Editing a nanobody against an Spx regulatory protein

The target is an RNA polymerase-binding regulatory protein from Lactobacillaceae, of the arsenate reductase (ArsC) family, Spx subfamily.

Target sequence: MINLCVLPSTASCRKAHRWLLEHRIPFHERNMNAQPLTETEIKHLLQYTYNGIDDSISTKSNAYHQLSKTTPIEDMPLSEAVRVLSQTPQLLRRPIIFDDHRLLCGFNQDEIRMFIPREQRVLKMQAMSEHQMA

Starting nanobody, numbered sequentially along its chain: QVQLQESGGGLVQAGGSLRLSCAASGRTISNDTMGWFRQAPGKEREFVAAISSDGDYTNYADSVKGRFTISRDNAKNTVYLQMNSLKPEDTAVYYCAAPGPSGYYNSYYYWGQGTQVTVSS

This is the structural model for those sequences.
């Protein structure tokens, strides 16, 4: 299942909503102000990044600039950086789009195509086996 | 454990209207995309409409655009399909659909048993 993590009133988040619905991809929506990503969730998502934690950071945000005045997030130990991202969702690129296998930070019309399902063949082979084992 | 129950189907004359309901139980659907699909005899199941969690975003198949309206009432854990200007081609079993749990692919996973809609000419 796709998770669409948003901050309200963001153009990139609106584009992601429309794109997913137009491609008939169901999703679970999460407002990161109301339900921030946990440290455990952020650690799991970092496993799917190409350039590590930097892929998830909004370097143009006011939160980033304020934090960089004292301690740039790039200079933090990983455990501290993860905690700071969990506490301050404004540091994250938005939307954050993920499933159990893939992550996209920010809206990109070409890259979001990774979430188009390989529908009937993949679902039949994998999901039914996992569902029945639970 | 998640159950979707459609209702509101029946026999109607062409040009008439019906309102379908889909009540969900076993899971709160208020944060999930919900969809309506249909299947006519001898044809593949086809998409009809989808609605975002807060109702602000919808998508429709071209064949129903302007005639059908998807809506939801999250307090009742229920999704609706208002069908106006019905045509014989709309005759089908209509299904409500919900996304699966974590660990399943990016498609609709839970389905109701369906409700029959028959449009006579």
């Amino acid at each position: 299942m796709i998770n669409l993590c948003v901050l309200p009133s963001t153009a990139s988040c609106r584009k992601a909503h429309r794109w997913l619905l137009e491609h008939r991809i169901p999703f679970h929506e999460r407002n990161m102000n109301a339900q921030p990503l946990t440290e455990t969730e952020i650690k799991h998502l970092l496993q799917y990044t190409y350039n590590g934690i930097d892929d998830s950071i909004s370097t143009k945000s006011n939160a980033y600039h304020q934090l960089s005045k004292t301690t740039p997030i790039e200079d933090m130990p990983l455990s501290e950086a993860v905690r700071v991202l969990s506490q301050t969702p404004q540091l994250l690129r938005r939307p954050i789009i993920f499933d159990d296998h893939r992550l996209l930070c920010g809206f990109n019309q070409d890259e979001i195509r990774m979430f188009i399902p390989r529908e009937q063949r993949v679902l039949k082979m994998q999901a039914m086996s996992e569902h029945q084992m639970a | 454990q998640v159950q979707l129950q459609e209702s509101g189907g029946g026999l109607v004359q062409a040009g008439g209207s019906l309102r379908l309901s889909c009540a969900a139980s076993g899971r709160t659907i208020s944060n999930d995309t919900m969809g309506w699909f249909r299947q006519a005899p001898g044809k593949e199941r086809e998409f009809v409409a989808a609605i975002s969690s807060d109702g602000d975003y919808t998508n429709y198949a071209d064949s129903v655009k302007g005639r059908f309206t998807i809506s939801r009432d999250n307090a009742k854990n229920t999704v609706y399909l208002q069908m106006n200007s019905l045509k014989p081609e709309d005759t089908a079993v209509y299904y409500c659909a919900a996304p699966g749990p974590s660990g399943y692919y990016n498609s609709y996973y839970y389905w109701g048993q369906g409700t029959q809609v028959t449009v006579s000419s």

Every structure and every effect on binding described here is a computed prediction, not a measurement.

With the starting nanobody as the reference, does editing Gly103 to Lys improve predicted binding? No, it is a large regression. In CDR3, Gly103 hydrogen-bonds through its backbone to the target's Asp100, which lysine only grazes. The pose shifts, the binder's Ser102 also loses its bond to Asp100, and a backbone bond to the target's Met1 passes from Tyr104 to Ser102. The loop may need glycine's small size or flexibility here.

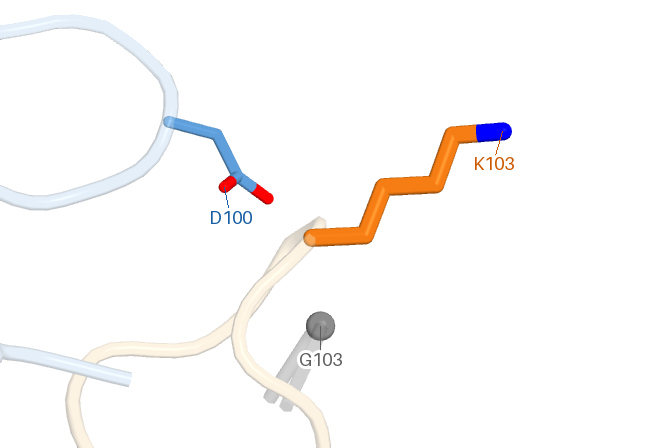
Gly103 to Lys, with the old residue in gray, the new side chain in orange and the target's Asp100 in blue. The close-ups each come from a single predicted structure, whose polar contacts are dashed; the text counts only contacts that most of the models share.

Is predicted binding up, down or flat after editing Tyr108 to His? Down, by a wide margin. This CDR3 tyrosine rests against the target's Pro26, whereas the histidine candidate cannot be placed reliably. Aromatic rings often stack well on proline, and histidine's smaller, more polar ring may be a poor substitute.

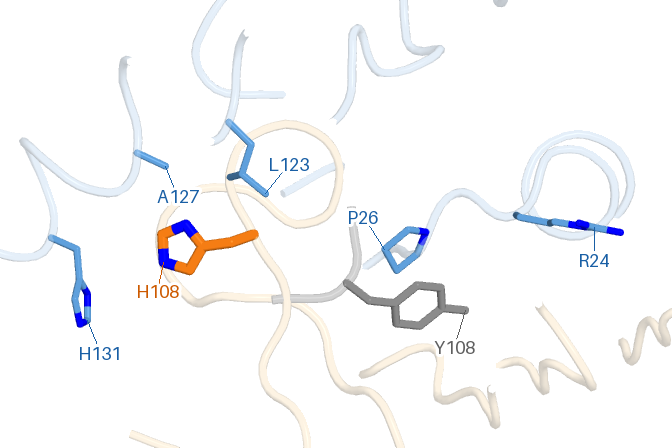
Tyr108 to His, overlaid on the reference pose near the target's Arg24, Pro26 and Leu123.

Is Tyr57 to Arg expected to favor or disfavor binding? It strongly disfavors it. Tyr57, in CDR2, lies against His17, Arg18 and Leu21 on a target helix. With arginine, no dependable pose emerges, plausibly because the edit removes a broad packing surface and brings a positive charge close to Arg18.

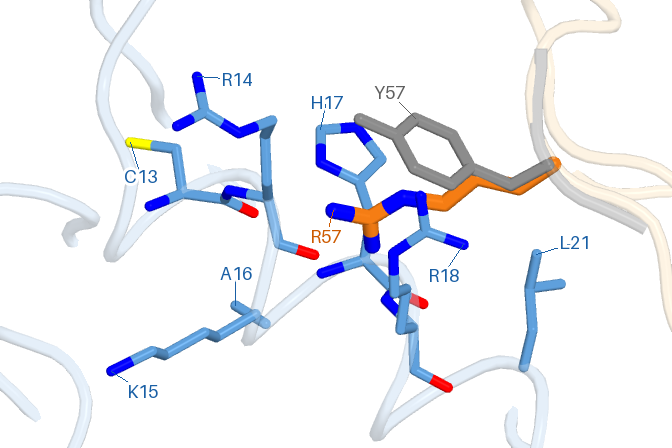
Tyr57 to Arg, overlaid on the reference pose near the target's Arg14, His17, Arg18 and Leu21.

Does Asn106 to Pro improve modelled binding? No, it is a regression. Asn106, in CDR3, touches the target's Ile2 and hydrogen-bonds to its Asp99 and the backbone of its Phe115. Proline keeps the Ile2 contact but cannot donate hydrogen bonds, and losing those bonds probably explains the decline.

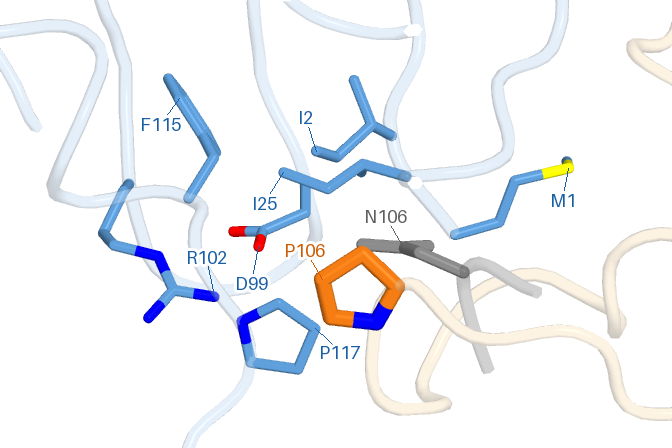
Asn106 to Pro, with the target's Ile2, Asp99 and Phe115.

Does computed binding go up, go down or stay flat with Pro99 to Leu? It goes sharply down. Pro99, in CDR3, nestles against the target's Met1 and Pro26, while leucine leaves the complex uncertain. Leucine is also nonpolar, so proline's compact shape or its restraint on the backbone may be what matters.

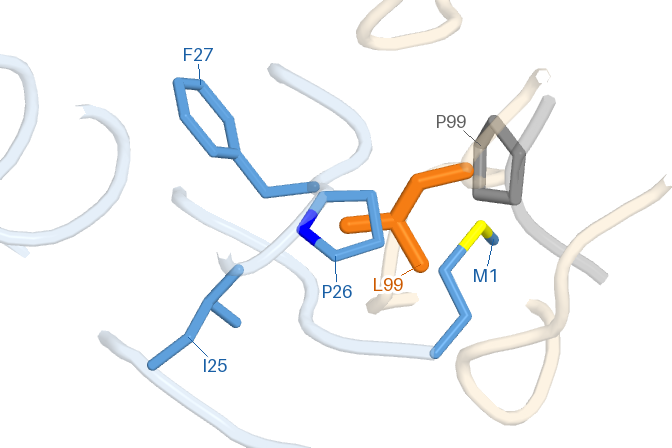
Pro99 to Leu, overlaid on the reference pose near the target's Met1 and Pro26.

Does Tyr108 to Leu favor or disfavor predicted binding? It disfavors it heavily. The ring that meets the target's Pro26 gives way to a branched aliphatic group, and no trustworthy pose results. Hydrophobicity alone seems insufficient at this position.

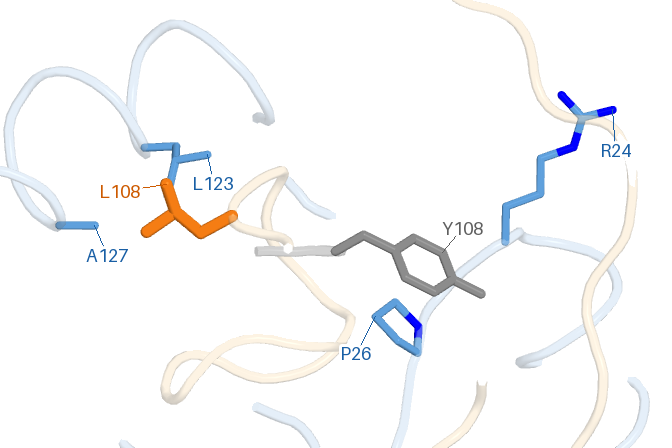
Tyr108 to Leu, overlaid on the reference pose near the target's Arg24 and Pro26.

Is Ser102 to Thr an improvement in predicted binding? No, it is about the same. This CDR3 serine hydrogen-bonds to the target's Asp100, while threonine simply leans against it. The pose shifts, and the binder's Tyr104 trades its backbone bond with the target's Met1 for contact with the target's His101. The new packing may offset the lost bonds. The edit is not kept.

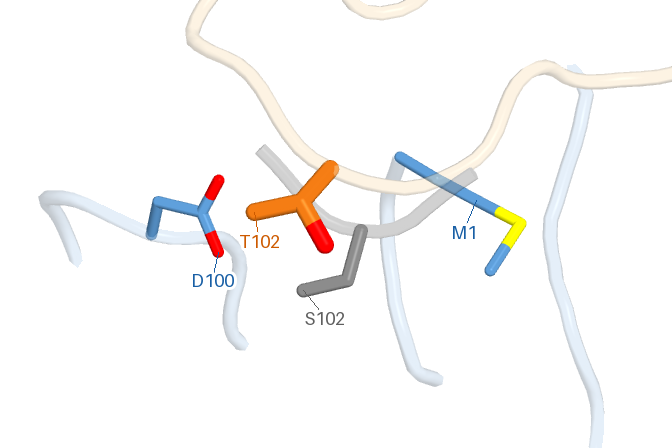
Ser102 to Thr, with the target's Met1 and Asp100.

Up, down or flat: where is modelled binding after Pro99 to Trp? Far down. A bulky double ring replaces the small one lying against the target's Met1 and Pro26, and the candidate has no reliable placement. As with leucine, crowding or a change in loop shape could be responsible.

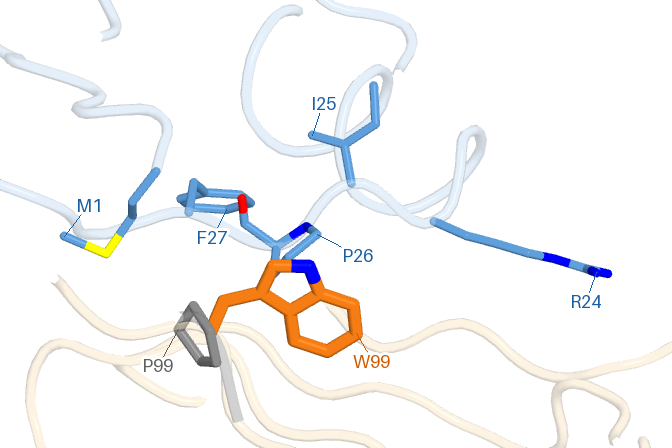
Pro99 to Trp, overlaid on the reference pose near the target's Met1, Pro26 and Phe27.

Is Tyr105 to Arg predicted to favor or disfavor binding? It greatly disfavors it. Tyr105, in CDR3, only brushes the target's Met1 and His101, yet arginine leaves the pose in doubt. Such light contacts do not explain so large a loss.

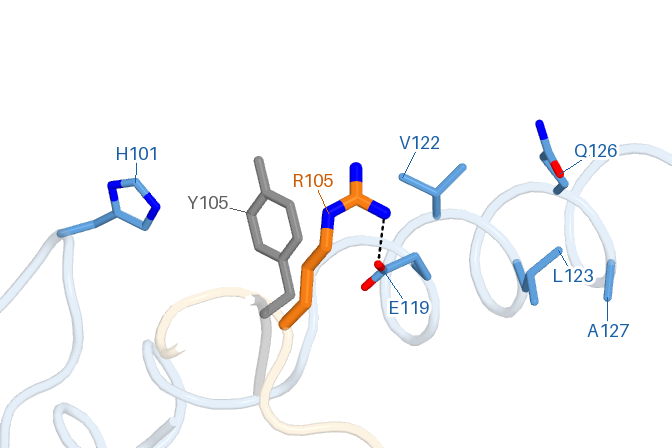
Tyr105 to Arg, with the target's His101, Glu119 and Leu123.

Does Asn31 to Thr improve computed binding? No, it is neither clearly better nor worse. Both residues at this CDR1 position contact His28 on a target strand and pair backbone to backbone with the neighboring Glu29. Threonine adds a hydrogen bond to His28 as the pose shifts, but the preserved backbone pairing may matter more. The reference keeps Asn31.

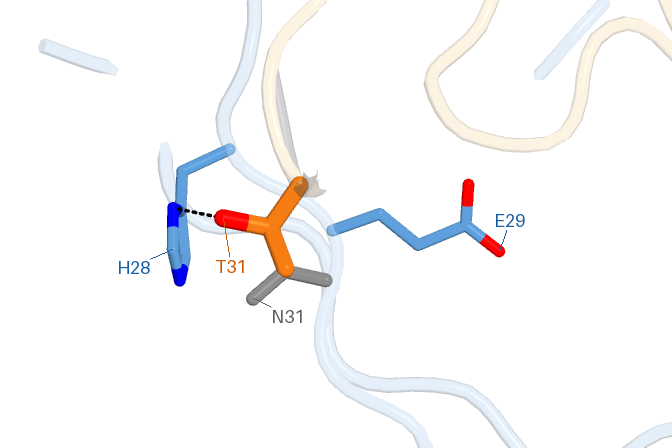
Asn31 to Thr, with the old binder overlaid on the new pose beside the target's His28 and Glu29.

Is expected binding up, down or flat after Asn59 to Phe? Essentially flat. Asn59, in CDR2, touches the target's Leu21, and phenylalanine reaches Glu22 as well. The binder's Thr33 gains contact with the target's Phe27, but its Tyr57 loses contact with the target's Arg18 and Leu21. Gains and losses appear to cancel, and the reference stands.

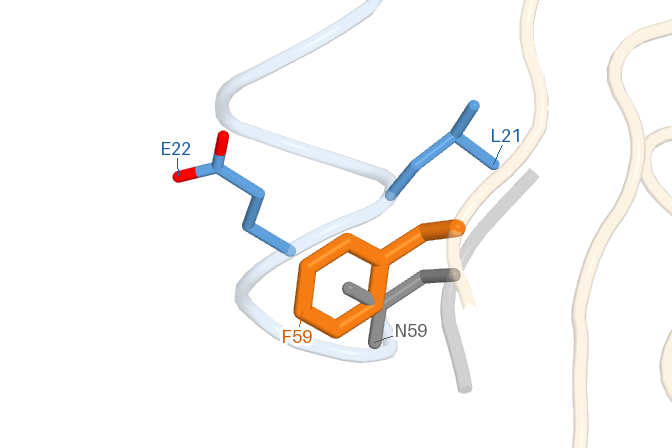
Asn59 to Phe, with the target's Leu21 and Glu22.

Does Tyr108 to Asp favor or disfavor modelled binding? It disfavors it severely. Short, charged aspartate offers little to replace tyrosine's packing against the target's Pro26, and no credible pose is found. Together with histidine and leucine, it suggests a need for a large aromatic side chain.

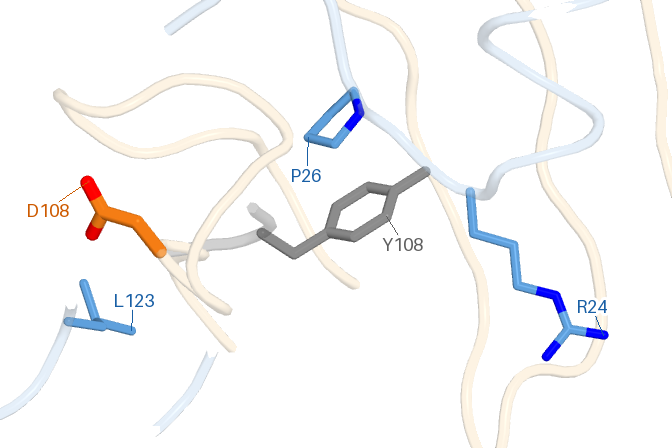
Tyr108 to Asp, overlaid on the reference pose near the target's Arg24, Pro26 and Leu123.

Does Tyr104 to Gly improve predicted binding? Yes, it is an improvement, and this candidate becomes the reference. Tyr104, in CDR3, holds the target's Met1 through a bond between backbones, which does not involve its ring. Glycine only skims Met1 and Asp100 of the target, but the pose shifts and the binder's Tyr105 takes over the backbone bond. Less bulk and more flexibility may let the loop settle more comfortably.

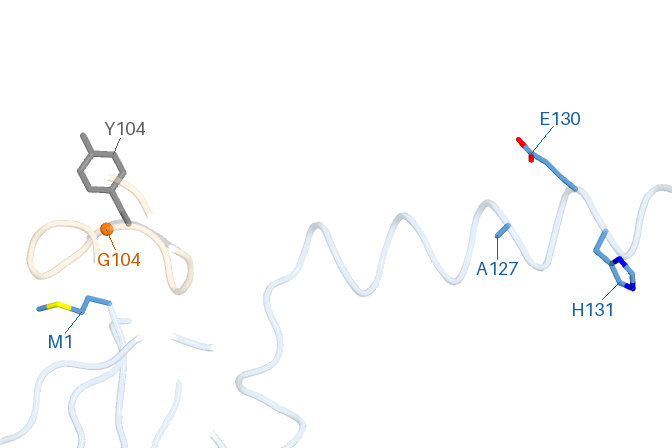
Tyr104 to Gly, with the target's Met1, Ala127, Glu130 and His131.

Is computed binding up, down or flat when Thr33 to Ser is added? Up, so the reference now carries Ser33 alongside Gly104. Both residues at this CDR1 position hydrogen-bond to the backbone of the target's Phe27, through main chain and side chain alike. Threonine rests on the target's Pro26, whereas serine rests on Phe27, and the binder's Tyr57 loses contact with the target's Leu21. Dropping the methyl while keeping the hydroxyl perhaps permits a closer fit.

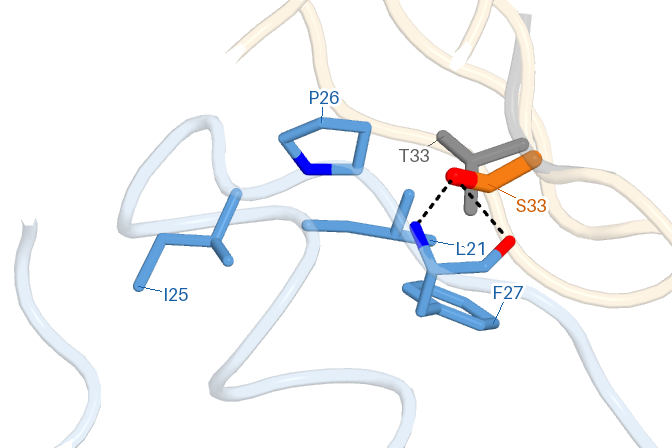
Thr33 to Ser, with the target's Leu21, Pro26 and Phe27.

Is Ser107 to Arg expected to favor or disfavor binding? It strongly disfavors it. Ser107, in CDR3, makes only glancing contact with the target's Pro26 and Pro117, and the arginine candidate cannot be positioned with confidence. There may be too little room for a long, charged side chain.

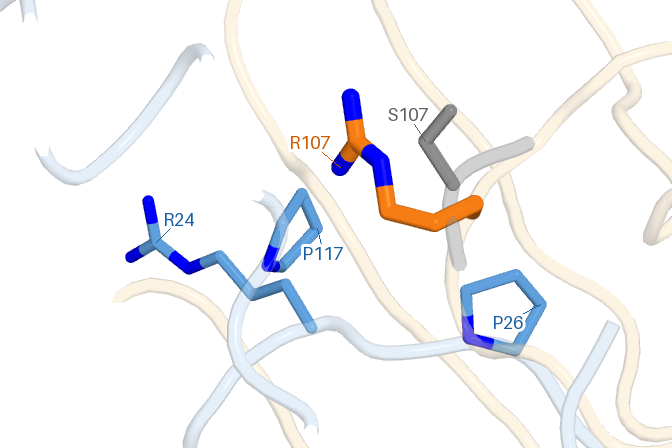
Ser107 to Arg, overlaid on the reference pose near the target's Arg24, Pro26 and Pro117.

Does Ala50 to Phe improve modelled binding? No, it is a large regression. Ala50, in CDR2, scarcely reaches the target's Leu21, and phenylalanine yields no convincing complex. The ring may crowd the target or nearby binder residues, since a light contact need not mean an empty pocket.

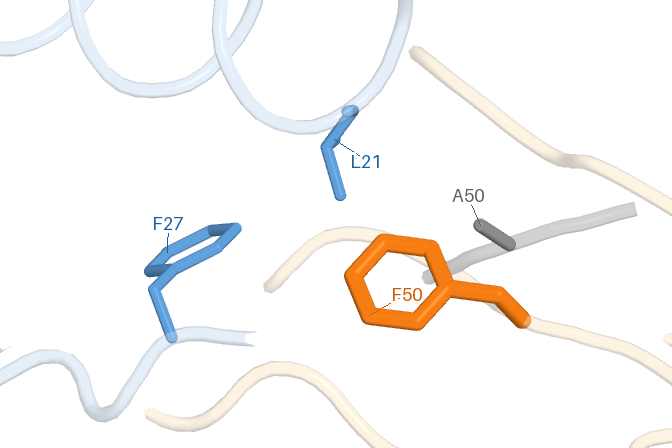
Ala50 to Phe, with the target's Leu21 and Phe27.

The best design carries Tyr104 to Gly and Thr33 to Ser. Its interface is confidently modelled, and its predicted binding is far better than that of the starting nanobody.

Final sequence: QVQLQESGGGLVQAGGSLRLSCAASGRTISNDSMGWFRQAPGKEREFVAAISSDGDYTNYADSVKGRFTISRDNAKNTVYLQMNSLKPEDTAVYYCAAPGPSGGYNSYYYWGQGTQVTVSS

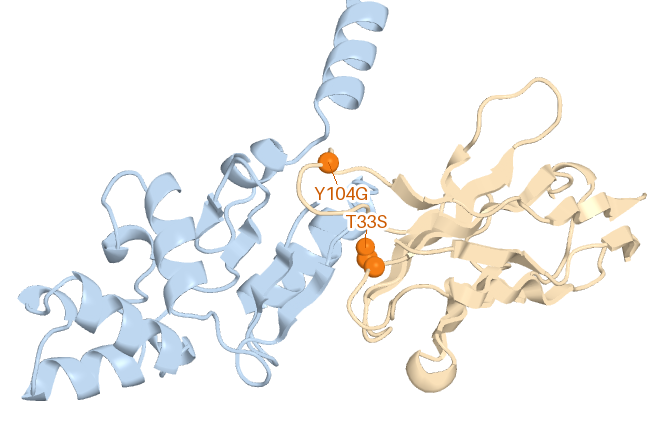
The whole final complex, with the target in pale blue, the binder in pale orange and the edited Ser33 and Gly104 as orange spheres.

The predictions favor a binder that pairs with this target's exposed backbone. In the best design, Asn31 and Ser33 bond to the main chain of the target's Glu29 and Phe27, and the backbone bond to its Met1 is back at position 104. Serine is preferred to threonine at 33, and glycine suits both 103, which bonds to the target's Asp100, and 104. Position 106 appears to need a hydrogen-bond donor such as asparagine for the target's Asp99 and Phe115. The binder's Asp32 and Ser53 add bonds to the target's His28 and Glu29, and its Phe47 meets the target's Arg24, though no candidate tests these.

For packing, the predictions favor compact Pro99 and aromatic Tyr108 around the target's Pro26, and Tyr57 against the helix bearing its Arg14, His17 and Arg18. Threonine at binder position 31 or 102 and phenylalanine at 59 are tolerated without clear gain. The edits to avoid are those that enlarge positions 50 or 99, shrink the side chain at 108, or put long, positively charged side chains at 57, 103, 105 or 107.